Researcher: The site combines exposed aromatic rings with acidic and basic side chains, so a binder has to cover a greasy surface while accommodating the charges around it. The target is a ubiquinol-cytochrome c chaperone domain-containing protein from Pseudomonadota.

Target sequence: MLISRWIRSIKKNAELRKVAHQLYFTTVTQSRSPELFSDLEAPDTLDGRFDLVVLHVGLVLRRLRSCTEGGQKLSDALFSVMFDDLDQTIREMGVGDLRVGKKVKAMARAFYGRCVAYDTALDSNDQMALTNALCKNIYGLDGKENSMAKVMAKYVRDVSLNLETQSDQEIFGGKIIFPEVKHSIKG

Starting minibinder: MEEELIYATPETLQMLRRIYRALRGYLSPEKRERIEEVLERMAETLAETGDYRVPAKDLEEFWEVLDE

Here is the predicted structure of the unmutated complex.
């Protein structure tokens, strides 16, 4: 009986990690949509690509918090998948083993700060606060106006609303659908 | 002069726990113990007060230990 529960826990954790990999892949694919760089003018640099991954993973983590059951464990798995990918990416860039930890720690601190800013703005329904956070974090323009940050904020709100329309069952099946970038920004 | 407090929720603490869990492999046993103590102290504050506020210095200590 106790061995049976332990085996079921291992299988459930492995399945959650498989689902988390599927969610992560879809999320990163969306975060690399060409329109984010060409139309919304996000910097097409290593840092800019990281900032867009942080944004999109953060929105998925936000959606998982509203799941009726299992959202916390799926969030744990998604977080683990993302950080394993960050570590591997840094090593593939040729960063030595002694320096990888420092780089990953810095990226974790940036991830935390950015997610807190976006969540706070979305929780308060404060579109200007969201625009300002995106302007600072994506465009590097702290305290400055940026018309593309306003368009990005519209896209981010649309993503957040679209994720809320999707059922827990779909998400735990490893399926999420992001709105097309062009649809969110059409004038 | 008031003690500096920051807004923190159970979700905030959970994010820090996830970050710690993800970074644990890069840390010495001594740093792991120190961070676990900080996280437990923050959890106790949130459980005792219920007002979603913790001292800013606890969050600062979390990052300082990681950066050492």
């Amino acid at each position: 009986m106790l061995i049976s529960r332990w085996i079921r826990s291992i299988k459930k954790n492995a399945e959650l990690r498989k689902v988390a990999h599927q969610l992560y892949f879809t999320t990163v694919t969306q975060s690399r949509s060409p329109e984010l760089f060409s139309d919304l003018e996000a910097p097409d640099t290593l840092d800019g690509r990281f900032d867009l991954v942080v944004l999109h993973v953060g929105l998925v983590l936000r959606r998982l918090r509203s799941c009726t059951e299992g959202g916390q464990k799926l969030s744990d798995a998604l977080f683990s998948v993302m950080f394993d990918d960050l570590d591997q990416t840094i090593r593939e860039m040729g960063v030595g083993d002694l320096r990888v930890g420092k780089k990953v720690k810095a990226m974790a601190r940036a991830f935390y700060g950015r997610c807190v800013a976006y969540d706070t703005a979305l929780d308060s329904n404060d579109q200007m606060a969201l625009t300002n956070a995106l302007c600072k974090n994506i465009y590097g323009l702290d305290g400055k106006e940026n018309s593309m940050a306003k368009v990005m904020a519209k896209y981010v709100r649309d993503v957040s609303l679209n994720l809320e329309t999707q059922s827990d069952q779909e998400i735990f099946g490893g399926k999420i659908i992001f709105p097309e970038v062009k649809h969110s920004i059409k004038g | 002069m008031e003690e500096e407090l920051i807004y923190a929720t159970p979700e905030t603490l959970q994010m820090l726990r996830r970050i710690y869990r993800a970074l644990r492999g890069y840390l010495s046993p001594e740093k792991r113990e120190r961070i676990e103590e900080v996280l437990e102290r923050m959890a106790e504050t949130l459980a005792e007060t219920g007002d979603y506020r913790v001292p800013a210095k606890d969050l600062e200590e979390f990052w300082e230990v990681l950066d050492e």

Modeller: The structures and binding changes here are all computed, not measured. Each step makes substitutions in the binder and is compared with the baseline, the best design so far.

Researcher: Glu11, in the binder's first helix, rests against target Arg65. True or false: Glu11Ala costs some binding.

Modeller: False; predicted binding is retained. Alanine still touches Arg65, so the charge seems dispensable here. The baseline stays.

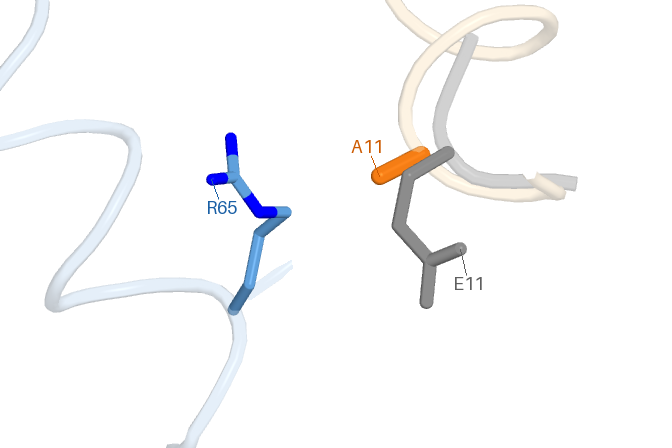
Glu11Ala beside Arg65, with the old side chain gray, the new one orange and target residues blue. Only one of the repeated predictions is pictured each time, with dashes for its possible hydrogen bonds; the text follows the consensus of the predictions, so the two can differ.

Researcher: Leu16, in the same helix, lies against target Tyr112. How does Leu16Ile stack up?

Modeller: Behind the baseline in predicted binding. Isoleucine keeps that contact, but binder Trp63 loses target Ala108. Branching near the backbone may disturb the neighbouring packing.

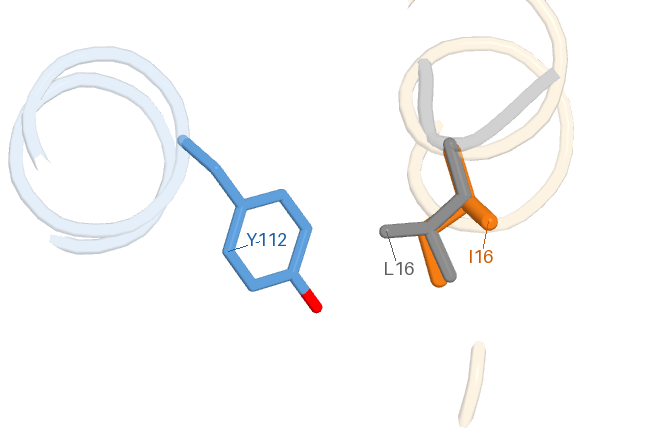
Leu16Ile with target Tyr112.

Researcher: Glu68, at the binder's tail, has no lasting target contact. Briefly, what should Glu68Arg do?

Modeller: It is expected to have essentially no effect. Arginine finds no partner either, probably why reversing the charge matters little.

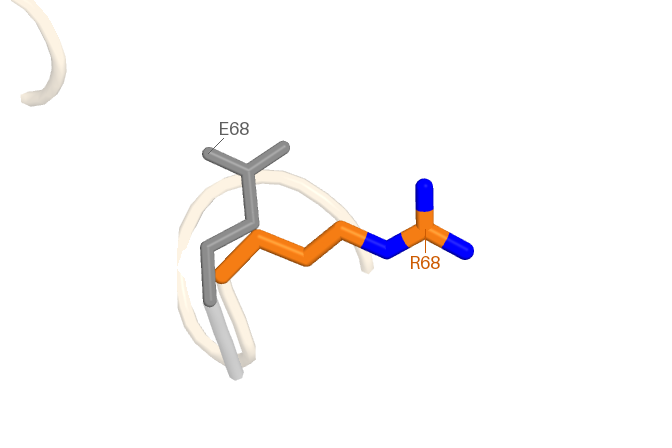
Glu68Arg, with no target residue near enough to draw.

Researcher: Ile19, in the first helix, contacts target Phe79 and Tyr112. Does Ile19Tyr reduce affinity?

Modeller: Yes, predicted affinity falls sharply. Tyrosine adds target Phe83, Ala108 and Phe111, and hydrogen-bonds to Tyr112's backbone. More contact need not mean better fit: the ring may be too bulky here.

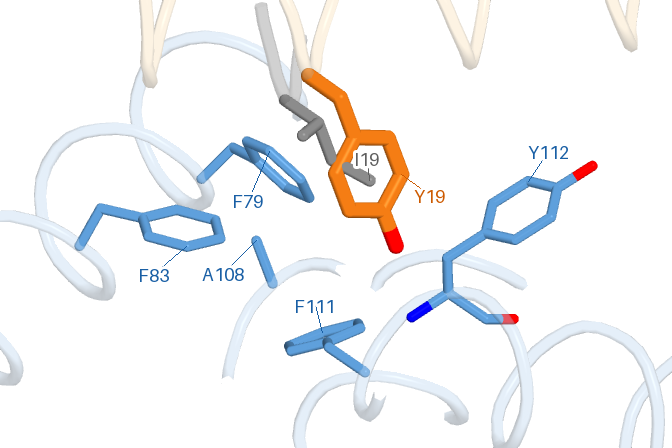
Ile19Tyr among target Phe79, Phe83, Ala108, Phe111 and Tyr112.

Researcher: Binder Gln14 hydrogen-bonds to target Asp76. True or false: Gln14Ile costs binding.

Modeller: True, predicted binding is lost. Isoleucine cannot make that bond and only grazes target Gln72, whose backbone also loses a bond to binder Arg18. This edge seems to suit a polar side chain.

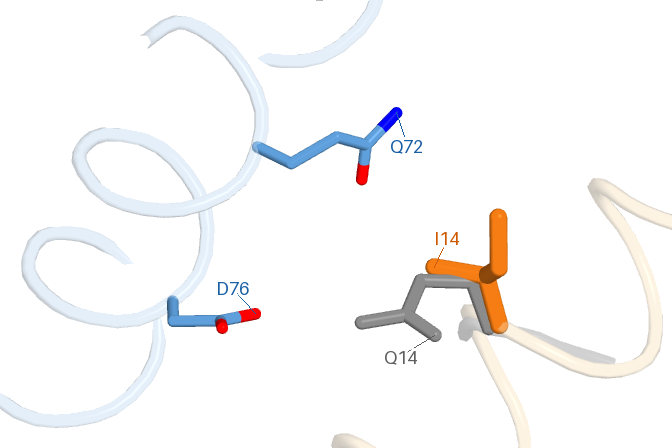
Gln14Ile near target Gln72 and Asp76.

Researcher: Back to Glu11, against target Arg65. How does Glu11Asp compare?

Modeller: Roughly level in the prediction. Aspartate forms a salt bridge with Arg65, perhaps too exposed to water to add much. The starting design remains the baseline.

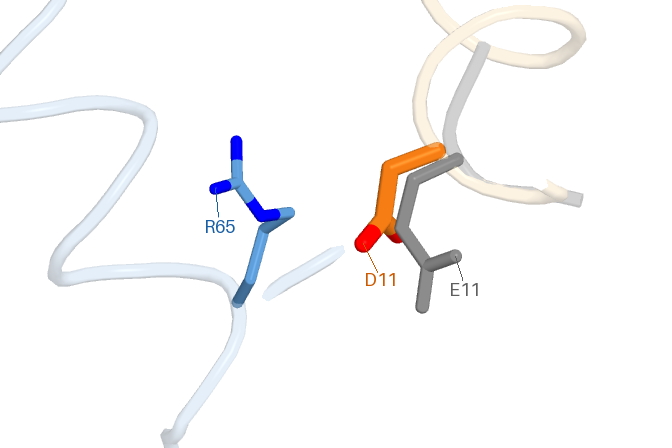
Glu11Asp with target Arg65.

Researcher: Thr12 touches target Tyr112. Arg18 hydrogen-bonds to target Gln72, lies against Ser75 and Phe79, and pairs with Asp76. Asp67, in the third helix, pairs with target Arg109. What is expected of Thr12Asn, Arg18Gly and Asp67Leu together?

Modeller: They are expected to enhance binding, and all enter the baseline. Asn12 touches target Tyr112 and Val116, Gly18 makes scant contact, and Leu67 meets target Lys105. Binder Met15 gains target Phe79, and Ile19 gains Phe83. Closer nonpolar packing may outweigh the lost salt bridges, though no single substitution can be credited.

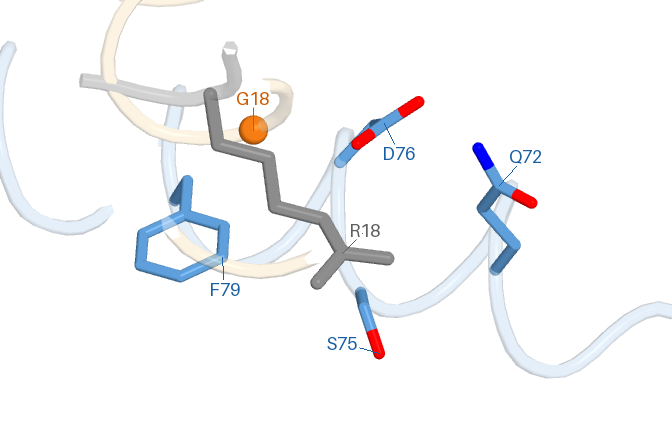
Arg18Gly with target Gln72, Ser75, Asp76 and Phe79.

Researcher: Leu66, in the third helix, hydrogen-bonds through its backbone to target Lys105. Does Leu66Phe reduce affinity?

Modeller: No, modelled affinity seems steady. The bond survives and the ring settles against target Lys105 and Ala108, but binder Ile19 loses Phe83. Gains and losses may cancel, and leucine stays.

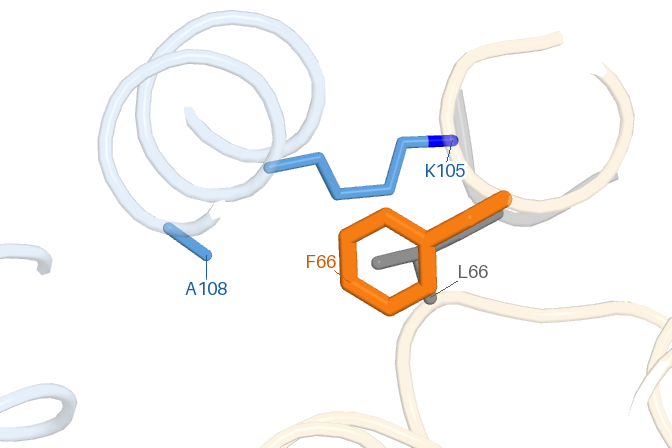
Leu66Phe with target Lys105 and Ala108.

Researcher: In the first helix, Gln14 now touches target Gln72, Gly18 skims Asp76 and Phe79, and Leu23 contacts Phe83 and Lys105. True or false: Gln14His, Gly18Ala and Leu23Phe together cost binding.

Modeller: True, by the prediction. His14 scarcely reaches Gln72, Ala18 meets Phe79, and Phe23 adds target Val104 and Ala108. Binder Tyr26 loses its hydrogen bond to target Asp87, possibly displaced by the new ring, though the substitutions aren't separated.

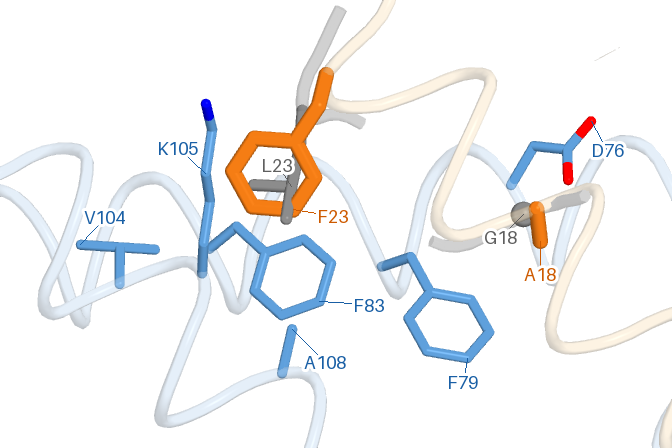
Leu23Phe and Gly18Ala with target Asp76, Phe79, Phe83, Val104, Lys105 and Ala108.

Researcher: Met15 contacts target Phe79, Tyr112 and Cys115, Arg21 pairs with Asp76, and Ala22 touches Phe79 and Phe83. How does Met15Gln with Arg21Leu and Ala22Asp stack up?

Modeller: Far behind in predicted binding, with no reliable bound arrangement. Placing polar groups against aromatic rings while removing a salt bridge is a plausible cause.

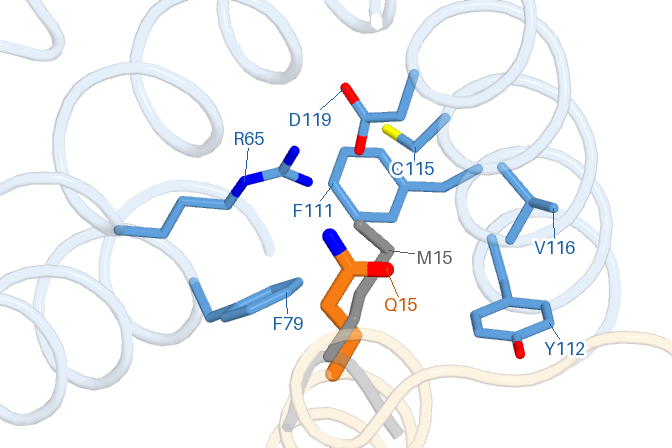
Met15Gln with target Arg65, Phe79, Phe111, Tyr112, Cys115, Val116 and Asp119.

Researcher: Leu16 touches target Tyr112, Arg21 pairs with Asp76, and Glu60, in the third helix, has no steady partner. What should Leu16Ile, Arg21Leu and Glu60Tyr do?

Modeller: They are expected to diminish binding greatly. Ile16 keeps Tyr112, Leu21 meets target Ile10, and Tyr60 stays unengaged. Binder Arg17 takes over Asp76 and reaches target Trp6, apparently without compensating. Leu16Ile already fares worse alone, so the blame may be shared.

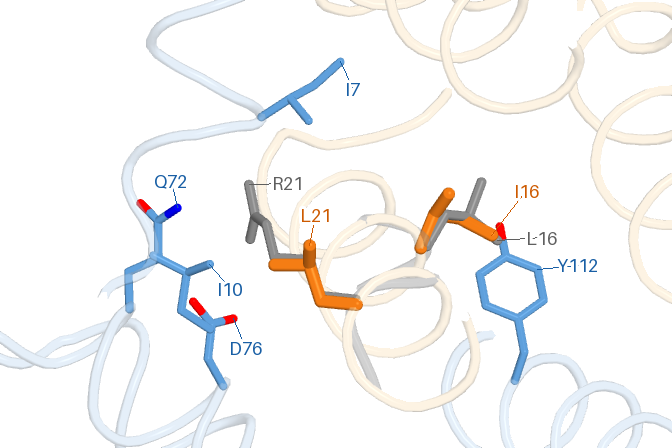
Arg21Leu and Leu16Ile with target Ile7, Ile10, Gln72, Asp76 and Tyr112.

Researcher: Asn12 touches target Tyr112 and Val116, Gly18 skims Asp76 and Phe79, and Trp63, in the third helix, covers Ala108, Arg109 and Tyr112. Do Asn12Trp, Gly18Trp and Trp63Asp reduce affinity?

Modeller: Yes, predicted affinity drops steeply, and no dependable pose emerges. The new tryptophans may crowd the first helix, while aspartate cannot replace Trp63's broad nonpolar face.

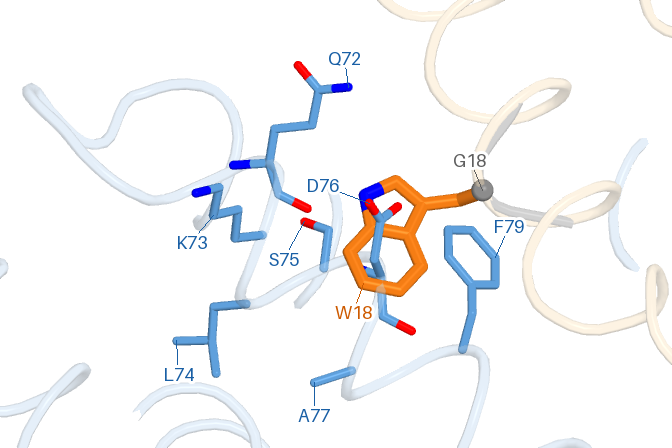
Gly18Trp laid onto the earlier design's pose, near target Gln72, Ser75, Asp76 and Phe79.

Researcher: Met15 contacts target Phe79, Tyr112 and Cys115, and Leu16 touches Tyr112. Tyr26 hydrogen-bonds to target Asp87 and lies along Gly101, Val104 and Lys105. True or false: Met15Tyr, Leu16Phe and Tyr26Phe cost binding.

Modeller: True, predicted binding weakens. Tyr15 spreads further, hydrogen-bonding to target Arg65 and Asp119, and Phe16 keeps Tyr112. But Phe26 lacks the hydroxyl for Asp87, and binder Ile19 loses Tyr112. Either loss could contribute.

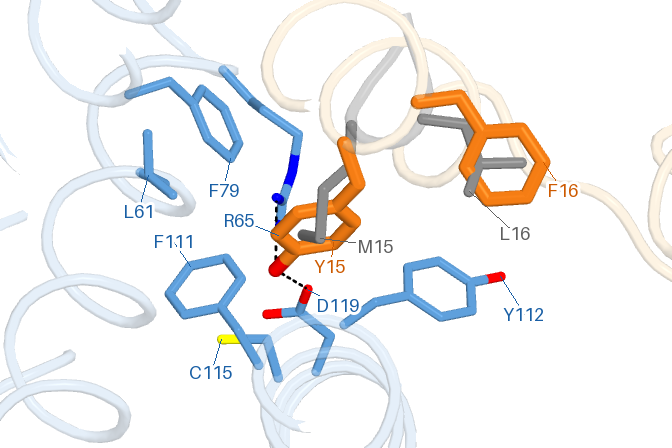
Met15Tyr and Leu16Phe with target Leu61, Arg65, Phe79, Phe111, Tyr112, Cys115 and Asp119.

Researcher: Glu11 touches target Arg65. Leu27, in a loop, brushes target Lys105, to which Leu66's backbone bonds. How does Glu11Val with Leu27Trp and Leu66Asn compare?

Modeller: Far behind, as modelled. Val11 keeps Arg65 and Trp27 leans on Lys105, but Asn66 loses the backbone bond. Since leucine and phenylalanine both maintain it, a nonpolar side chain may hold that helix end in place.

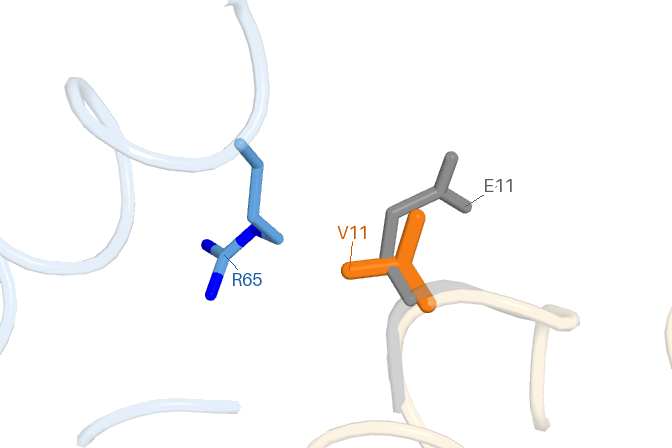
Glu11Val with target Arg65.

Researcher: In the third helix, Glu60 has no steady partner, Trp63 covers target Ala108, Arg109 and Tyr112, and Leu67 touches Lys105. What is expected from Glu60Tyr, Trp63Asn and Leu67Trp?

Modeller: Much weaker predicted binding. Neither Tyr60 nor Asn63 engages the target. Trp67 takes over Trp63's patch, but binder Leu66 loses its bond to Lys105. Moving the ring along the helix may distort the fit.

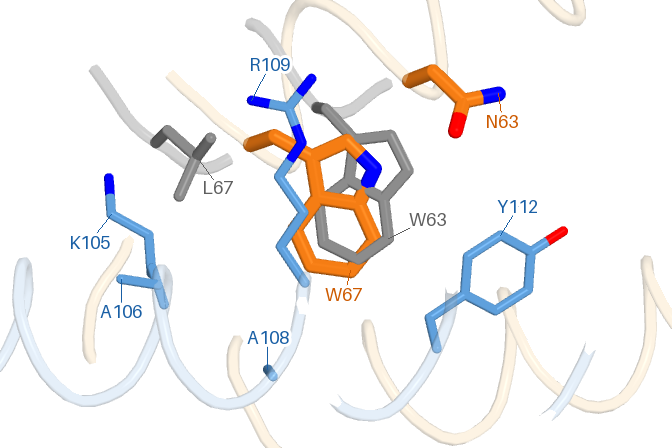
Leu67Trp and Trp63Asn with target Lys105, Ala106, Ala108, Arg109 and Tyr112.

Researcher: Ile19 contacts target Phe79, Phe83 and Tyr112, Tyr26 bonds to Asp87 beside Gly101, Val104 and Lys105, and Leu59 grazes Tyr112. Do Ile19Arg, Tyr26Trp and Leu59Val reduce affinity?

Modeller: Yes, computed affinity falls heavily, with no trustworthy placement of the binder. Burying a long, charged arginine among aromatic rings is a likely problem, though the other substitutions may contribute.

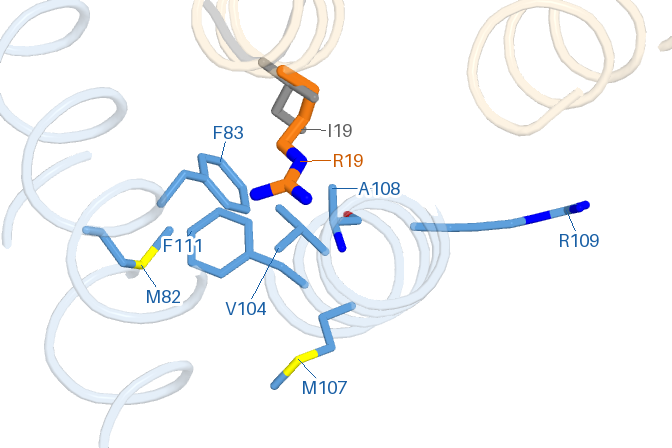
Ile19Arg laid onto the earlier design's pose, near target Met82, Phe83, Val104, Met107, Ala108, Arg109 and Phe111.

Researcher: Glu11 still rests against target Arg65. True or false: on the present baseline, Glu11Ala costs binding.

Modeller: False; it gains predicted binding and joins the baseline. Alanine keeps the Arg65 contact, while binder Tyr26 loses target Lys105 and binder Lys31 comes near that like charge. These contacts don't explain the gain. The same substitution is neutral on the starting design, so its benefit may depend on context.

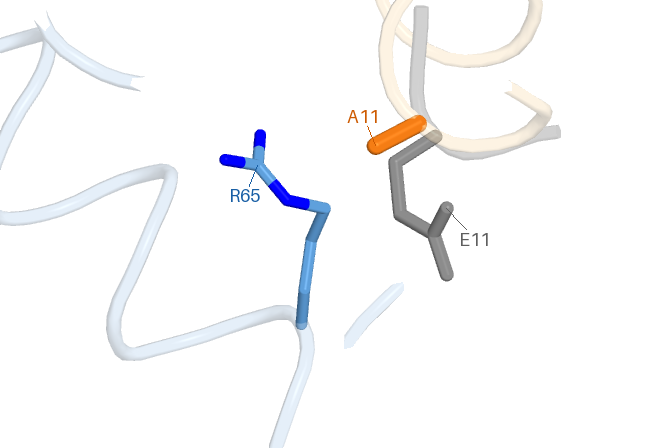
Glu11Ala on the updated baseline, with target Arg65.

Researcher: Tyr26 hydrogen-bonds to target Asp87 and lies against Gly101 and Val104. How does Tyr26Lys stack up?

Modeller: Roughly level in predicted binding. Lysine forms a salt bridge with Asp87, perhaps offsetting the ring's lost packing. Tyrosine stays.

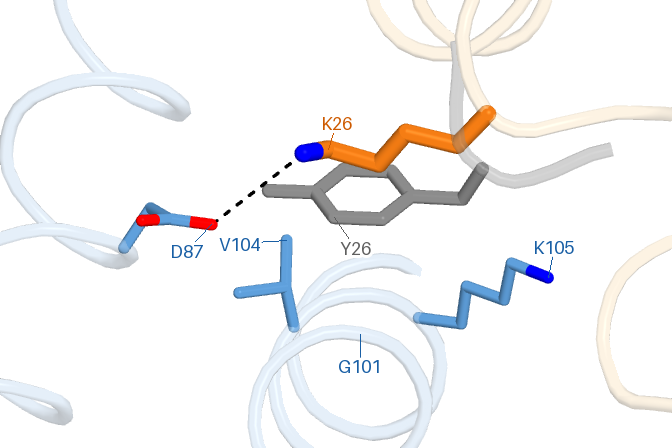
Tyr26Lys with target Asp87, Gly101, Val104 and Lys105.

Researcher: Which design is best overall?

Modeller: The one carrying Glu11Ala, Thr12Asn, Arg18Gly and Asp67Leu. Its predicted binding is far better than the start's, with a confidently modelled interface.

Final sequence: MEEELIYATPANLQMLRGIYRALRGYLSPEKRERIEEVLERMAETLAETGDYRVPAKDLEEFWEVLLE

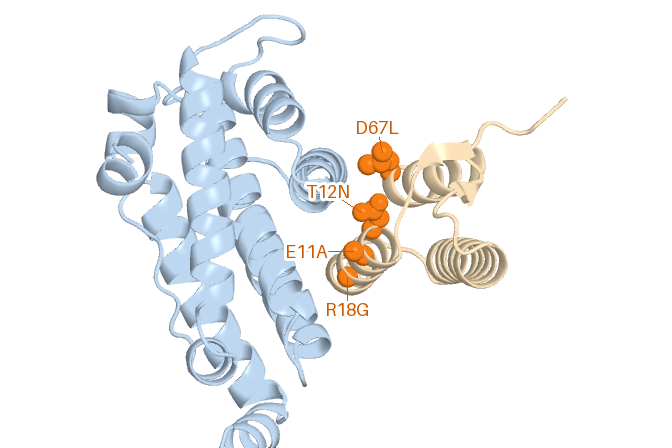
The final complex, with the target pale blue, the binder pale orange and side chains differing from the start as orange spheres.

Researcher: What does this target want from a binder?

Modeller: The predictions favor moderately sized nonpolar side chains at binder positions 15, 16, 19 and 23, covering target Phe79, Phe83 and Tyr112, with little Ala22 alongside. On the third helix, they favor Trp63 across target Ala108, Arg109 and Tyr112, and leucine or phenylalanine at 66. Around the edge, they favor Gln14 near target Gln72, Arg21 paired with Asp76, and tyrosine or lysine at 26 for Asp87. Ala11 suffices beside target Arg65, while Asn12, Gly18 and Leu67 are supported only as a set.

They argue against tyrosine at 19 and isoleucine at 14 or 16. Less certainly, because those substitutions come in groups, they also discourage polar groups or extra bulk on the aromatic patch, and small polar replacements for Trp63 or Leu66.